A tryptophan stands out at this site on an N-acetyltransferase from Flavobacteriia, where it lies near a β-strand and a helix bearing both hydrophobic and charged side chains. The binder is a 75-residue minibinder. All structures and binding effects here come from computation, not measurement.

Target: MNAKITIQELRTRSELKDFVTFAIDLYKGNTYYVPPIIESELDTLDPAVNPIFKDAEARYFVALQGGKIVGRIAALINHIEISQLGKKRMRFGWFDAIDQPEVSQALLDQVIAIGKEKKMDTVEGPMGFSNLDKAGLLIKGFEERSTMITWYNAPYY

Starting binder: SDDDVRTIRLNVAGRRVVIEVPGKNIPFFIRIEFNKKDPDDPKVTVTVTNLDTGDVVTLEVDDDGKQTVIYKRNN

Predicted structure:
């Protein structure tokens, strides 16, 4: 019997360090995983630092089980695509979890709930803040894949 | 074996959605669409793309929770 899964929102840069390091620890020993530079990744996620947040927003969540982080997800909104293209898209990314379907379900359910609350038309992922780089996503698909659900990505790295 | 099937479980607008994906450790992309075309018949579609093969499955989930495969492409 597995311990209950709870979802915790992370709001400070100090809390986001655990968000970033979770994937590094999860993929330890995976030769296909390219770990980020932690401070650079924190800068990317930090609304006080990343200029993307003039036109985007993010909320960050971890799944806890038995007092341990077992998964992560970011809920992302790009307001440019909403205001200029009419695409009411709830994005998610940085989605990594242990191989337990209940963990992945809890994380995805959190993003789906936010998308519904914000009256989005779709929930889509994994992806980053911007979709203007469709060709860039293909060129950088290896990096994008490293933020995908763990049990599906491990053999590729 | 049990390693040959992965289950994705979602709760979309109060609807339980269950998708069985063949193979373990398959990278996938998920798109959920809240269909607002008819407020008297709200439907949800869920599309899962296998990023390795390009295989796609789309499910439609009606307001009583019944899932129907409405699109499938195997590459």
């Amino acid at each position: 019997m597995n311990a209950k899964i709870t979802i915790q929102e992370l709001r400070t840069r100090s809390e986001l360090k655990d968000f970033v390091t979770f994937a590094i620890d999860l993929y330890k020993g995976n030769t296909y995983y390219v770990p980020p530079i932690i401070e650079s990744e924190l800068d990317t996620l930090d609304p006080a630092v990343n200029p993307i947040f003039k036109d985007a927003e993010a909320r960050y969540f971890v799944a806890l089980q038995g007092g341990k982080i077992v998964g992560r997800i970011a809920a992302l909104i790009n307001h440019i695509e909403i205001s200029q293209l009419g695409k009411k898209r709830m994005r998610f990314g940085w989605f990594d979890a242990i191989d337990q379907p209940e963990v992945s379900q809890a994380l995805l359910d959190q993003v789906i709930a936010i998308g519904k609350e914000k009256k989005m038309d779709t929930v889509e992922g994994p992806m980053g803040f911007s979709n203007l780089d469709k060709a860039g996503l293909l060129i950088k698909g290896f990096e994008e894949r490293s933020t995908m659900i763990t049990w599906y990505n491990a053999p590729y790295y | 074996s049990d390693d040959d099937v992965r289950t994705i479980r979602l709760n979309v607008a109060g609807r339980r959605v269950v998708i069985e994906v063949p193979g373990k450790n398959i990278p996938f992309f998920i798109r959920i669409e809240f269909n607002k075309k008819d407020p008297d018949d709200p439907k949800v579609t869920v599309t899962v793309t296998n990023l390795d093969t390009g295989d796609v499955v789309t499910l439609e989930v009606d307001d009583d929770g019944k899932q129907t495969v409405i699109y499938k492409r195997n590459n």

Initially, the binder's third strand pairs with the target's strand from Asp121 to Gly125, while its first strand lies against the target's helix. Each mutant carries replacements in the binder and is compared with the reference, the best design so far. Replacements are discarded unless the mutant becomes the reference.

## Mutant 1

What do N25L, in a loop, and I32V, in the third strand, do together?

They are predicted to be harmless. Position 25 gives up target Pro155 and only grazes Thr147 and Met148. The shorter valine loses packing against target Ile112 and Val123 but keeps the backbone hydrogen bond to Val123. New packing elsewhere in the shifted pose may compensate.

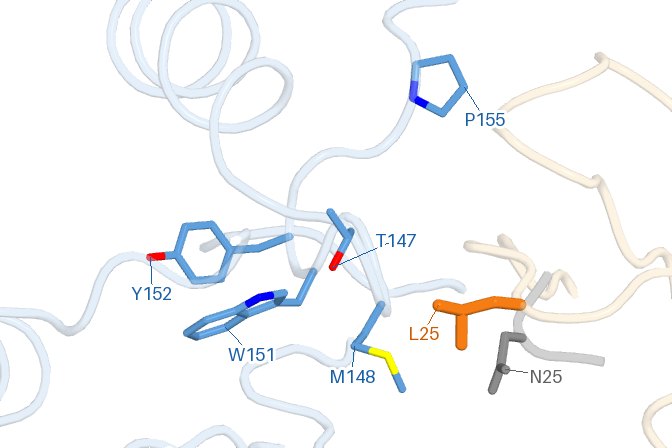
N25L near target Thr147, Met148 and Pro155, with the old side chain gray, the new one orange and target residues blue. Each close-up shows one of several predicted models, with close polar atoms joined by dashes; the text follows the consensus of the predictions, so the two can differ.

## Mutant 2

How does I30A, in the third strand, fare with the loop replacement L51W?

The predicted loss is large, and no reliable pose emerges. Binder Ile30 had packed against target Phe92, and binder Leu51 against Met148. Alanine may leave a cavity, or tryptophan may crowd the loop; the pair cannot separate these explanations.

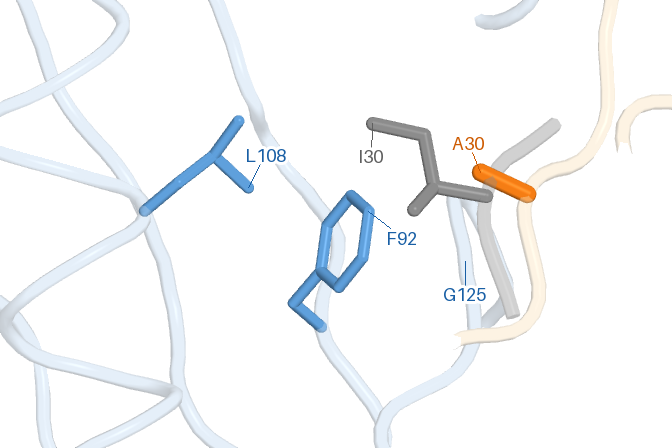
I30A with target Phe92, Leu108 and Gly125.

## Mutant 3

What follows from F28Y, in the third strand, plus L51V?

Predicted affinity barely moves. Either ring at position 28 only brushes target Pro126. Valine loses the leucine's packing on target Met148 and its hydrogen bond to the Arg145 backbone, suggesting that both are dispensable.

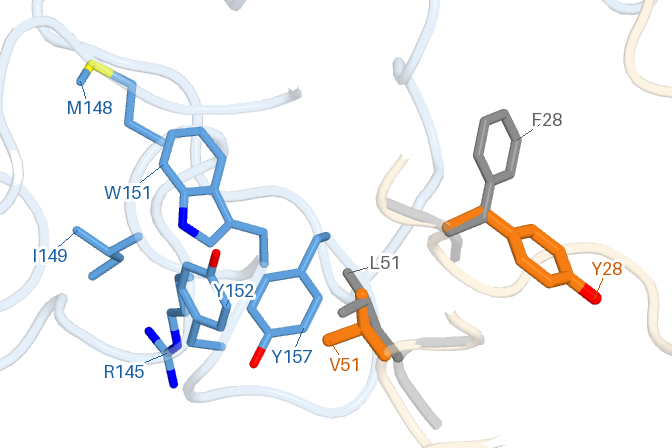
F28Y and L51V near target Arg145, Met148 and Tyr152.

## Mutant 4

How do R31K, in the third strand, and D52F, in a loop, affect binding?

The pair is computed to be neutral. Lysine still rests against target Glu124 but lacks arginine's salt bridge. Phenylalanine finds target Tyr156, where aspartate had only skimmed Arg145, so the effects may cancel.

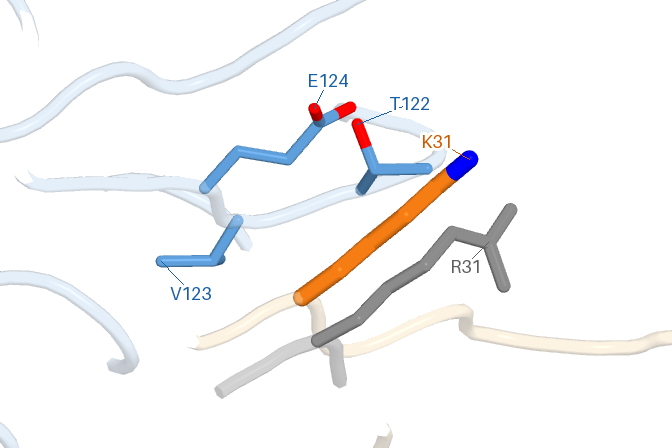
R31K with target Thr122, Val123 and Glu124.

## Mutant 5

What happens with N11M, in the first strand, and P27L, in a loop?

They are predicted to weaken binding. Methionine trades a hydrogen bond to target Asp109 for packing on Gln105, and leucine moves from target Tyr156 to Met148 and Tyr152. As the pose shifts, binder Leu10 leaves target Ile112, perhaps costing more than the new contacts supply.

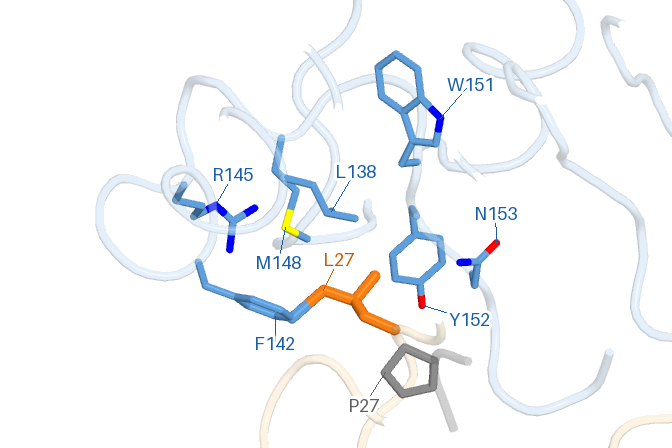
P27L with target Met148, Trp151 and Tyr152.

## Mutant 6

What does the loop replacement K24P do?

It is predicted to be harmless. Proline cannot keep lysine's salt bridge with target Asp99 and makes no lasting contact. That ion pair seems to contribute little, as is common when water competes for the charges.

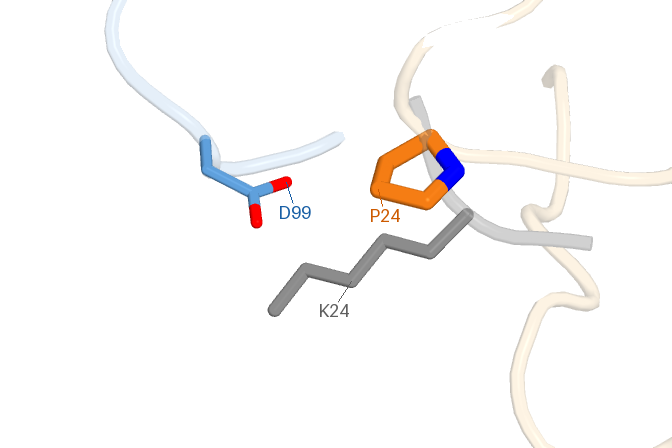
K24P with target Asp99.

## Mutant 7

Does the loop replacement K36R change binding?

There is no clear predicted change. Lysine hardly reached target Lys119 and Met120, whereas arginine hydrogen-bonds to the Met120 backbone. Any benefit may be offset as the binder shifts away from target Pro155 and Tyr156.

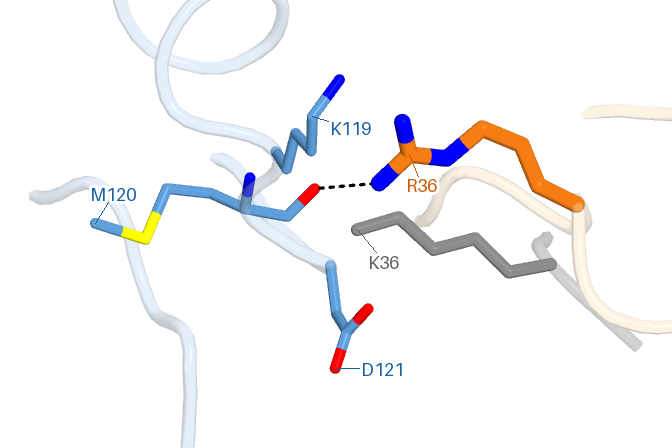
K36R with target Lys119, Met120 and Asp121.

## Mutant 8

What is the effect of I30K alone?

Predicted affinity decreases. Lysine keeps the backbone pairing with target Gly125 and hydrogen-bonds to the Tyr157 backbone, but loses the packing on Phe92. Binder Leu10 also slips off target Ile112. A charged tip probably suits this hydrophobic spot poorly.

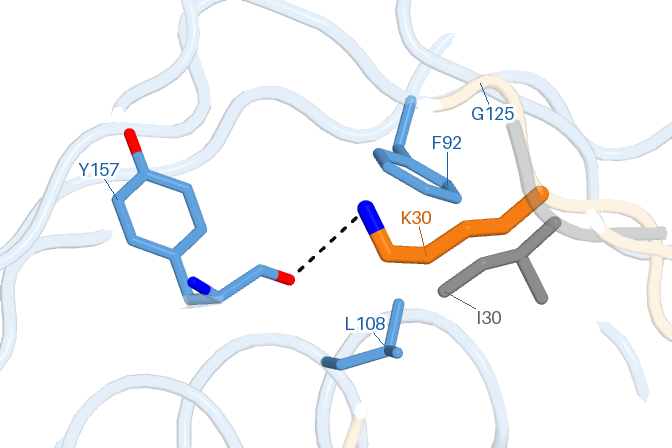
I30K with target Phe92, Gly125 and Tyr157.

## Mutant 9

What comes of the loop replacement I26V?

Binding is computed to stay about level. Neither side chain holds a persistent target contact, and both branch next to the backbone. The pose shifts and the binder's loop releases target Pro155 and Tyr156, apparently at little cost.

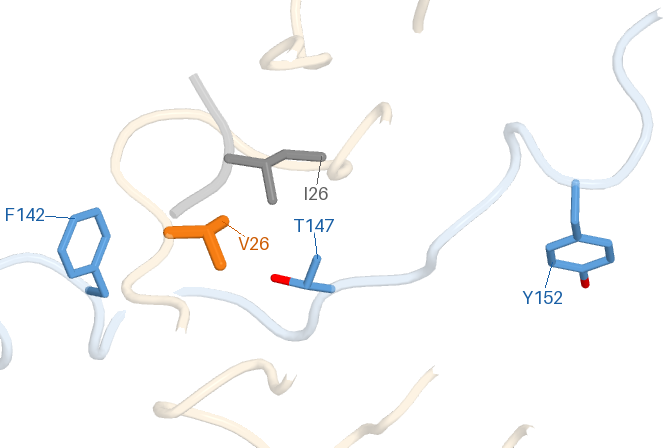
I26V near target Phe142, Thr147 and Tyr152.

## Mutant 10

How does I30F fare alongside D52S?

The combination is computed to be highly unfavorable, with no dependable pose. Binder Asp52 had scarcely met target Arg145, so suspicion falls on position 30, though it is not isolated here. A rigid ring may not fit where isoleucine met target Phe92.

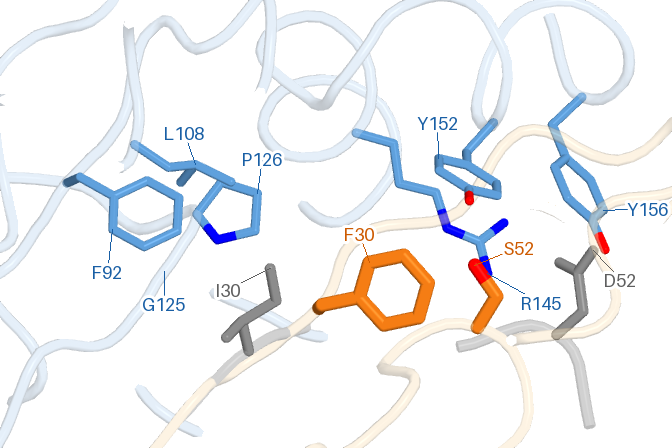
I30F and D52S, laid onto the reference pose, near target Phe92, Gly125 and Arg145.

## Mutant 11

What results from I26L with E33L, in the third strand?

A large loss is predicted, and the binder cannot be placed with confidence. Binder Ile26 had no stable contact, while binder Glu33 lay against target Thr122. Leucine may suit that polar neighbor poorly, but the contacts do not explain so large an effect.

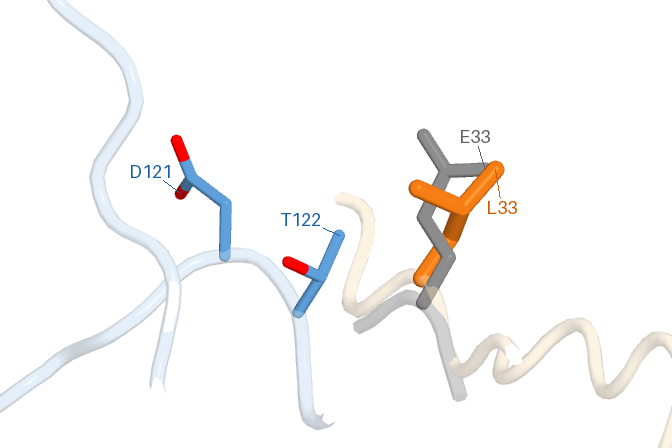
E33L, laid onto the reference pose, with target Asp121 and Thr122.

## Mutant 12

What do the loop replacements P27W and K36E do?

Predicted affinity is essentially unchanged. Tryptophan packs against target Met148 in place of Tyr156, and glutamate forms a salt bridge with target Lys116. Binder Arg9 meanwhile loses its bridge to target Glu102, so the exchanges may balance.

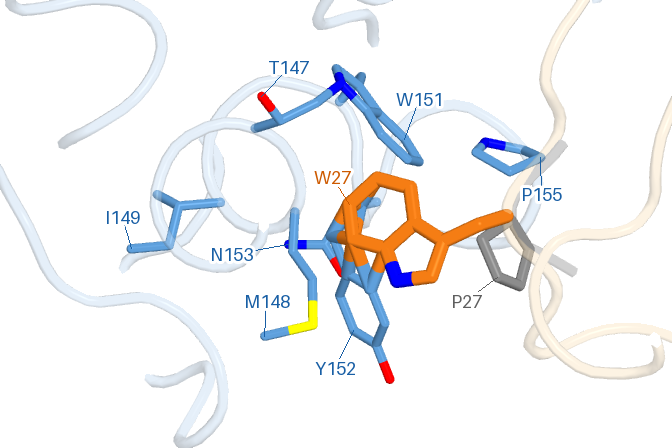
P27W with target Met148, Trp151 and Tyr152.

## Mutant 13

Does A13G, in the loop after the first strand, matter?

It is predicted to be harmless. Alanine's methyl group rested on target Lys116, which glycine hardly reaches. This small contact appears expendable.

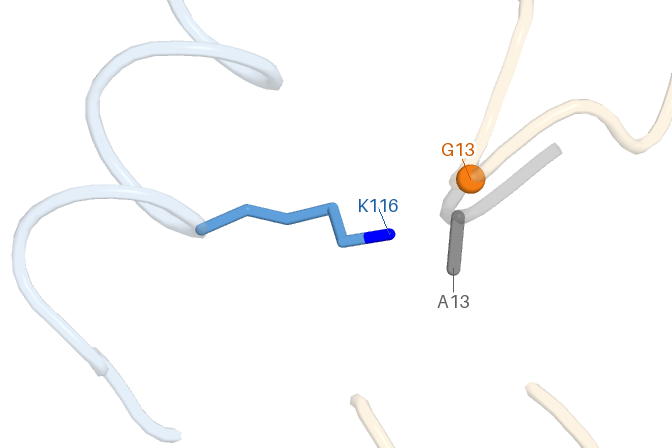
A13G with target Lys116.

## Mutant 14

How do L10P and F29Y, in the first and third strands, fare?

They are predicted to be harmful. Proline loses leucine's packing on target Leu108 and Ile112, and the binder adopts a different pose. Tyrosine retains most of phenylalanine's contacts and adds a hydrogen bond to target Glu124. Proline, which also disrupts strand hydrogen bonding, is the likelier cause.

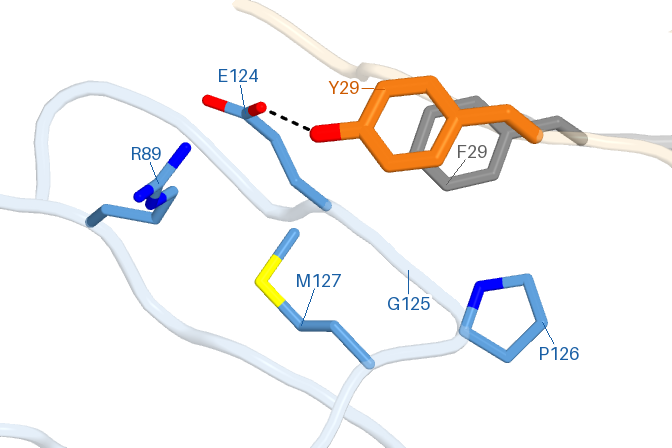
F29Y with target Glu124, Gly125 and Met127.

## Mutant 15

What happens with K36D and L59V, the latter in the fifth strand?

Predicted affinity increases, and this mutant becomes the reference. Neither new side chain holds a target contact, but the pose shifts and binder Phe34 gains packing on target Lys116. A negative charge near target Lys116 and Lys119 could help, yet the mutant carrying K36E was neutral, so the cause remains uncertain.

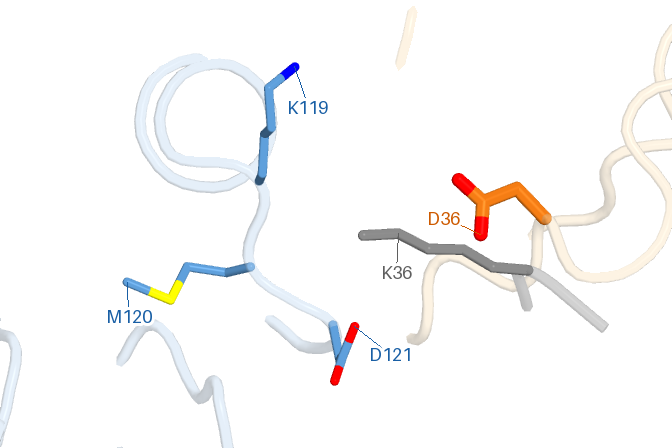
K36D near target Lys119, Met120 and Asp121.

## Mutant 16

What is the effect of I32T?

It is predicted to weaken binding greatly. The backbone hydrogen bond to target Val123 survives, but packing on Ile112 and Val123 disappears. Similarly sized valine was tolerated in mutant 1, albeit in another background, which suggests that threonine's hydroxyl is costly against this hydrophobic surface.

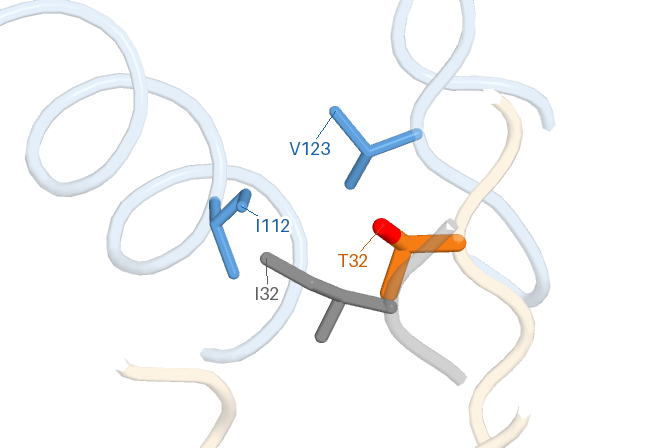
I32T with target Ile112 and Val123.

## Mutant 17

What do R6F and L10N, both in the first strand, do?

The result is a large predicted loss. Phenylalanine gives up the salt bridge with target Asp99, and polar asparagine abandons target Leu108 and Ile112. Binder residues 11 to 13 also lose their hold on the helix. Contacts gained elsewhere do not appear to make up for this.

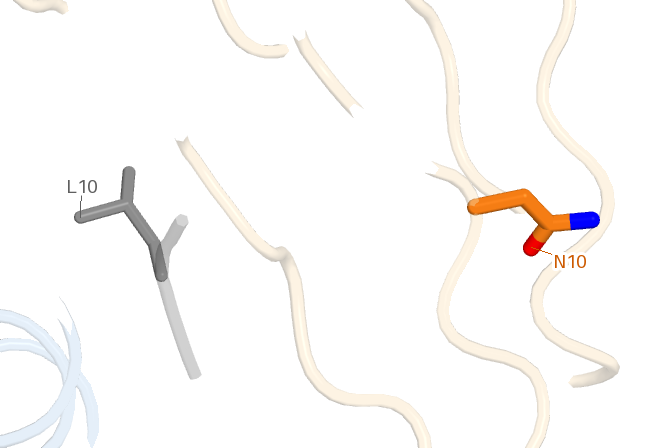
L10N, with the old binder laid onto the new pose and no target residue near enough to draw.

## Mutant 18

What does I26G do?

It is computed to be favorable, and the mutant becomes the reference. Isoleucine had no lasting contact and glycine only brushes target Tyr152, so direct contact explains little. Glycine permits backbone angles that isoleucine and valine resist, which may let the loop settle into the shifted pose.

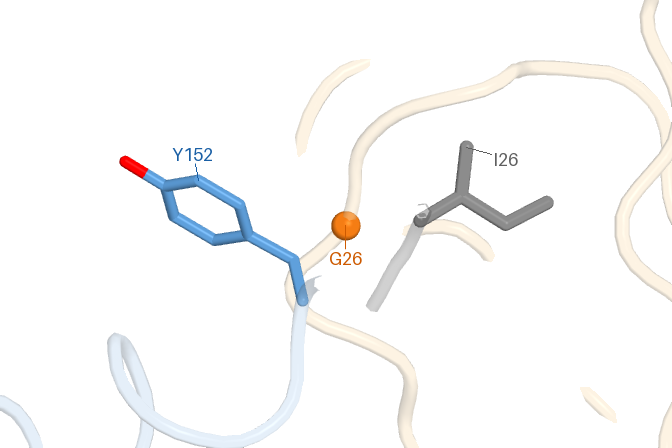
I26G with target Tyr152.

## The resulting design

The best design carries I26G, K36D and L59V. It is predicted to bind far better than the start, with a confidently modelled interface in which binder Phe28 and Ile30 pack against target Trp151, and binder Asp36 forms a salt bridge with target Lys116.

Final binder: SDDDVRTIRLNVAGRRVVIEVPGKNGPFFIRIEFNDKDPDDPKVTVTVTNLDTGDVVTVEVDDDGKQTVIYKRNN

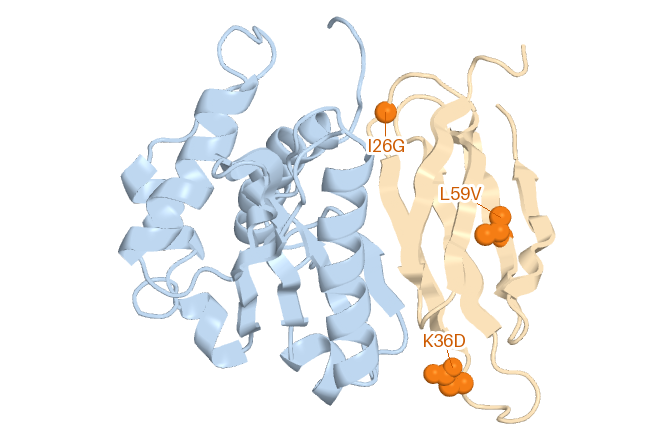
The final complex, with the target pale blue, the binder pale orange and side chains that differ from the start as orange spheres.

## What the target wants

The predictions favor a paired strand backed by hydrophobic packing. The backbones of binder Ile30, Ile32 and Phe34 hydrogen-bond to target Gly125, Val123 and Asp121, while binder Phe29 lies along target Glu124 to Met127. Aliphatic side chains suit binder positions 10, 30 and 32: Leu10 covers target Leu108 and Ile112, Ile30 meets Leu108 and Trp151, and Ile32 meets Ile112 and Val123.

Around this core, the predictions favor glycine at binder position 26 and aspartate at 36 together with valine at 59. Outlying salt bridges and loop contacts seem to matter less. They disfavor lysine at 30 and threonine at 32. Paired replacements also caution against alanine or phenylalanine at 30, proline or asparagine at 10, leucine at 33, and N11M with P27L.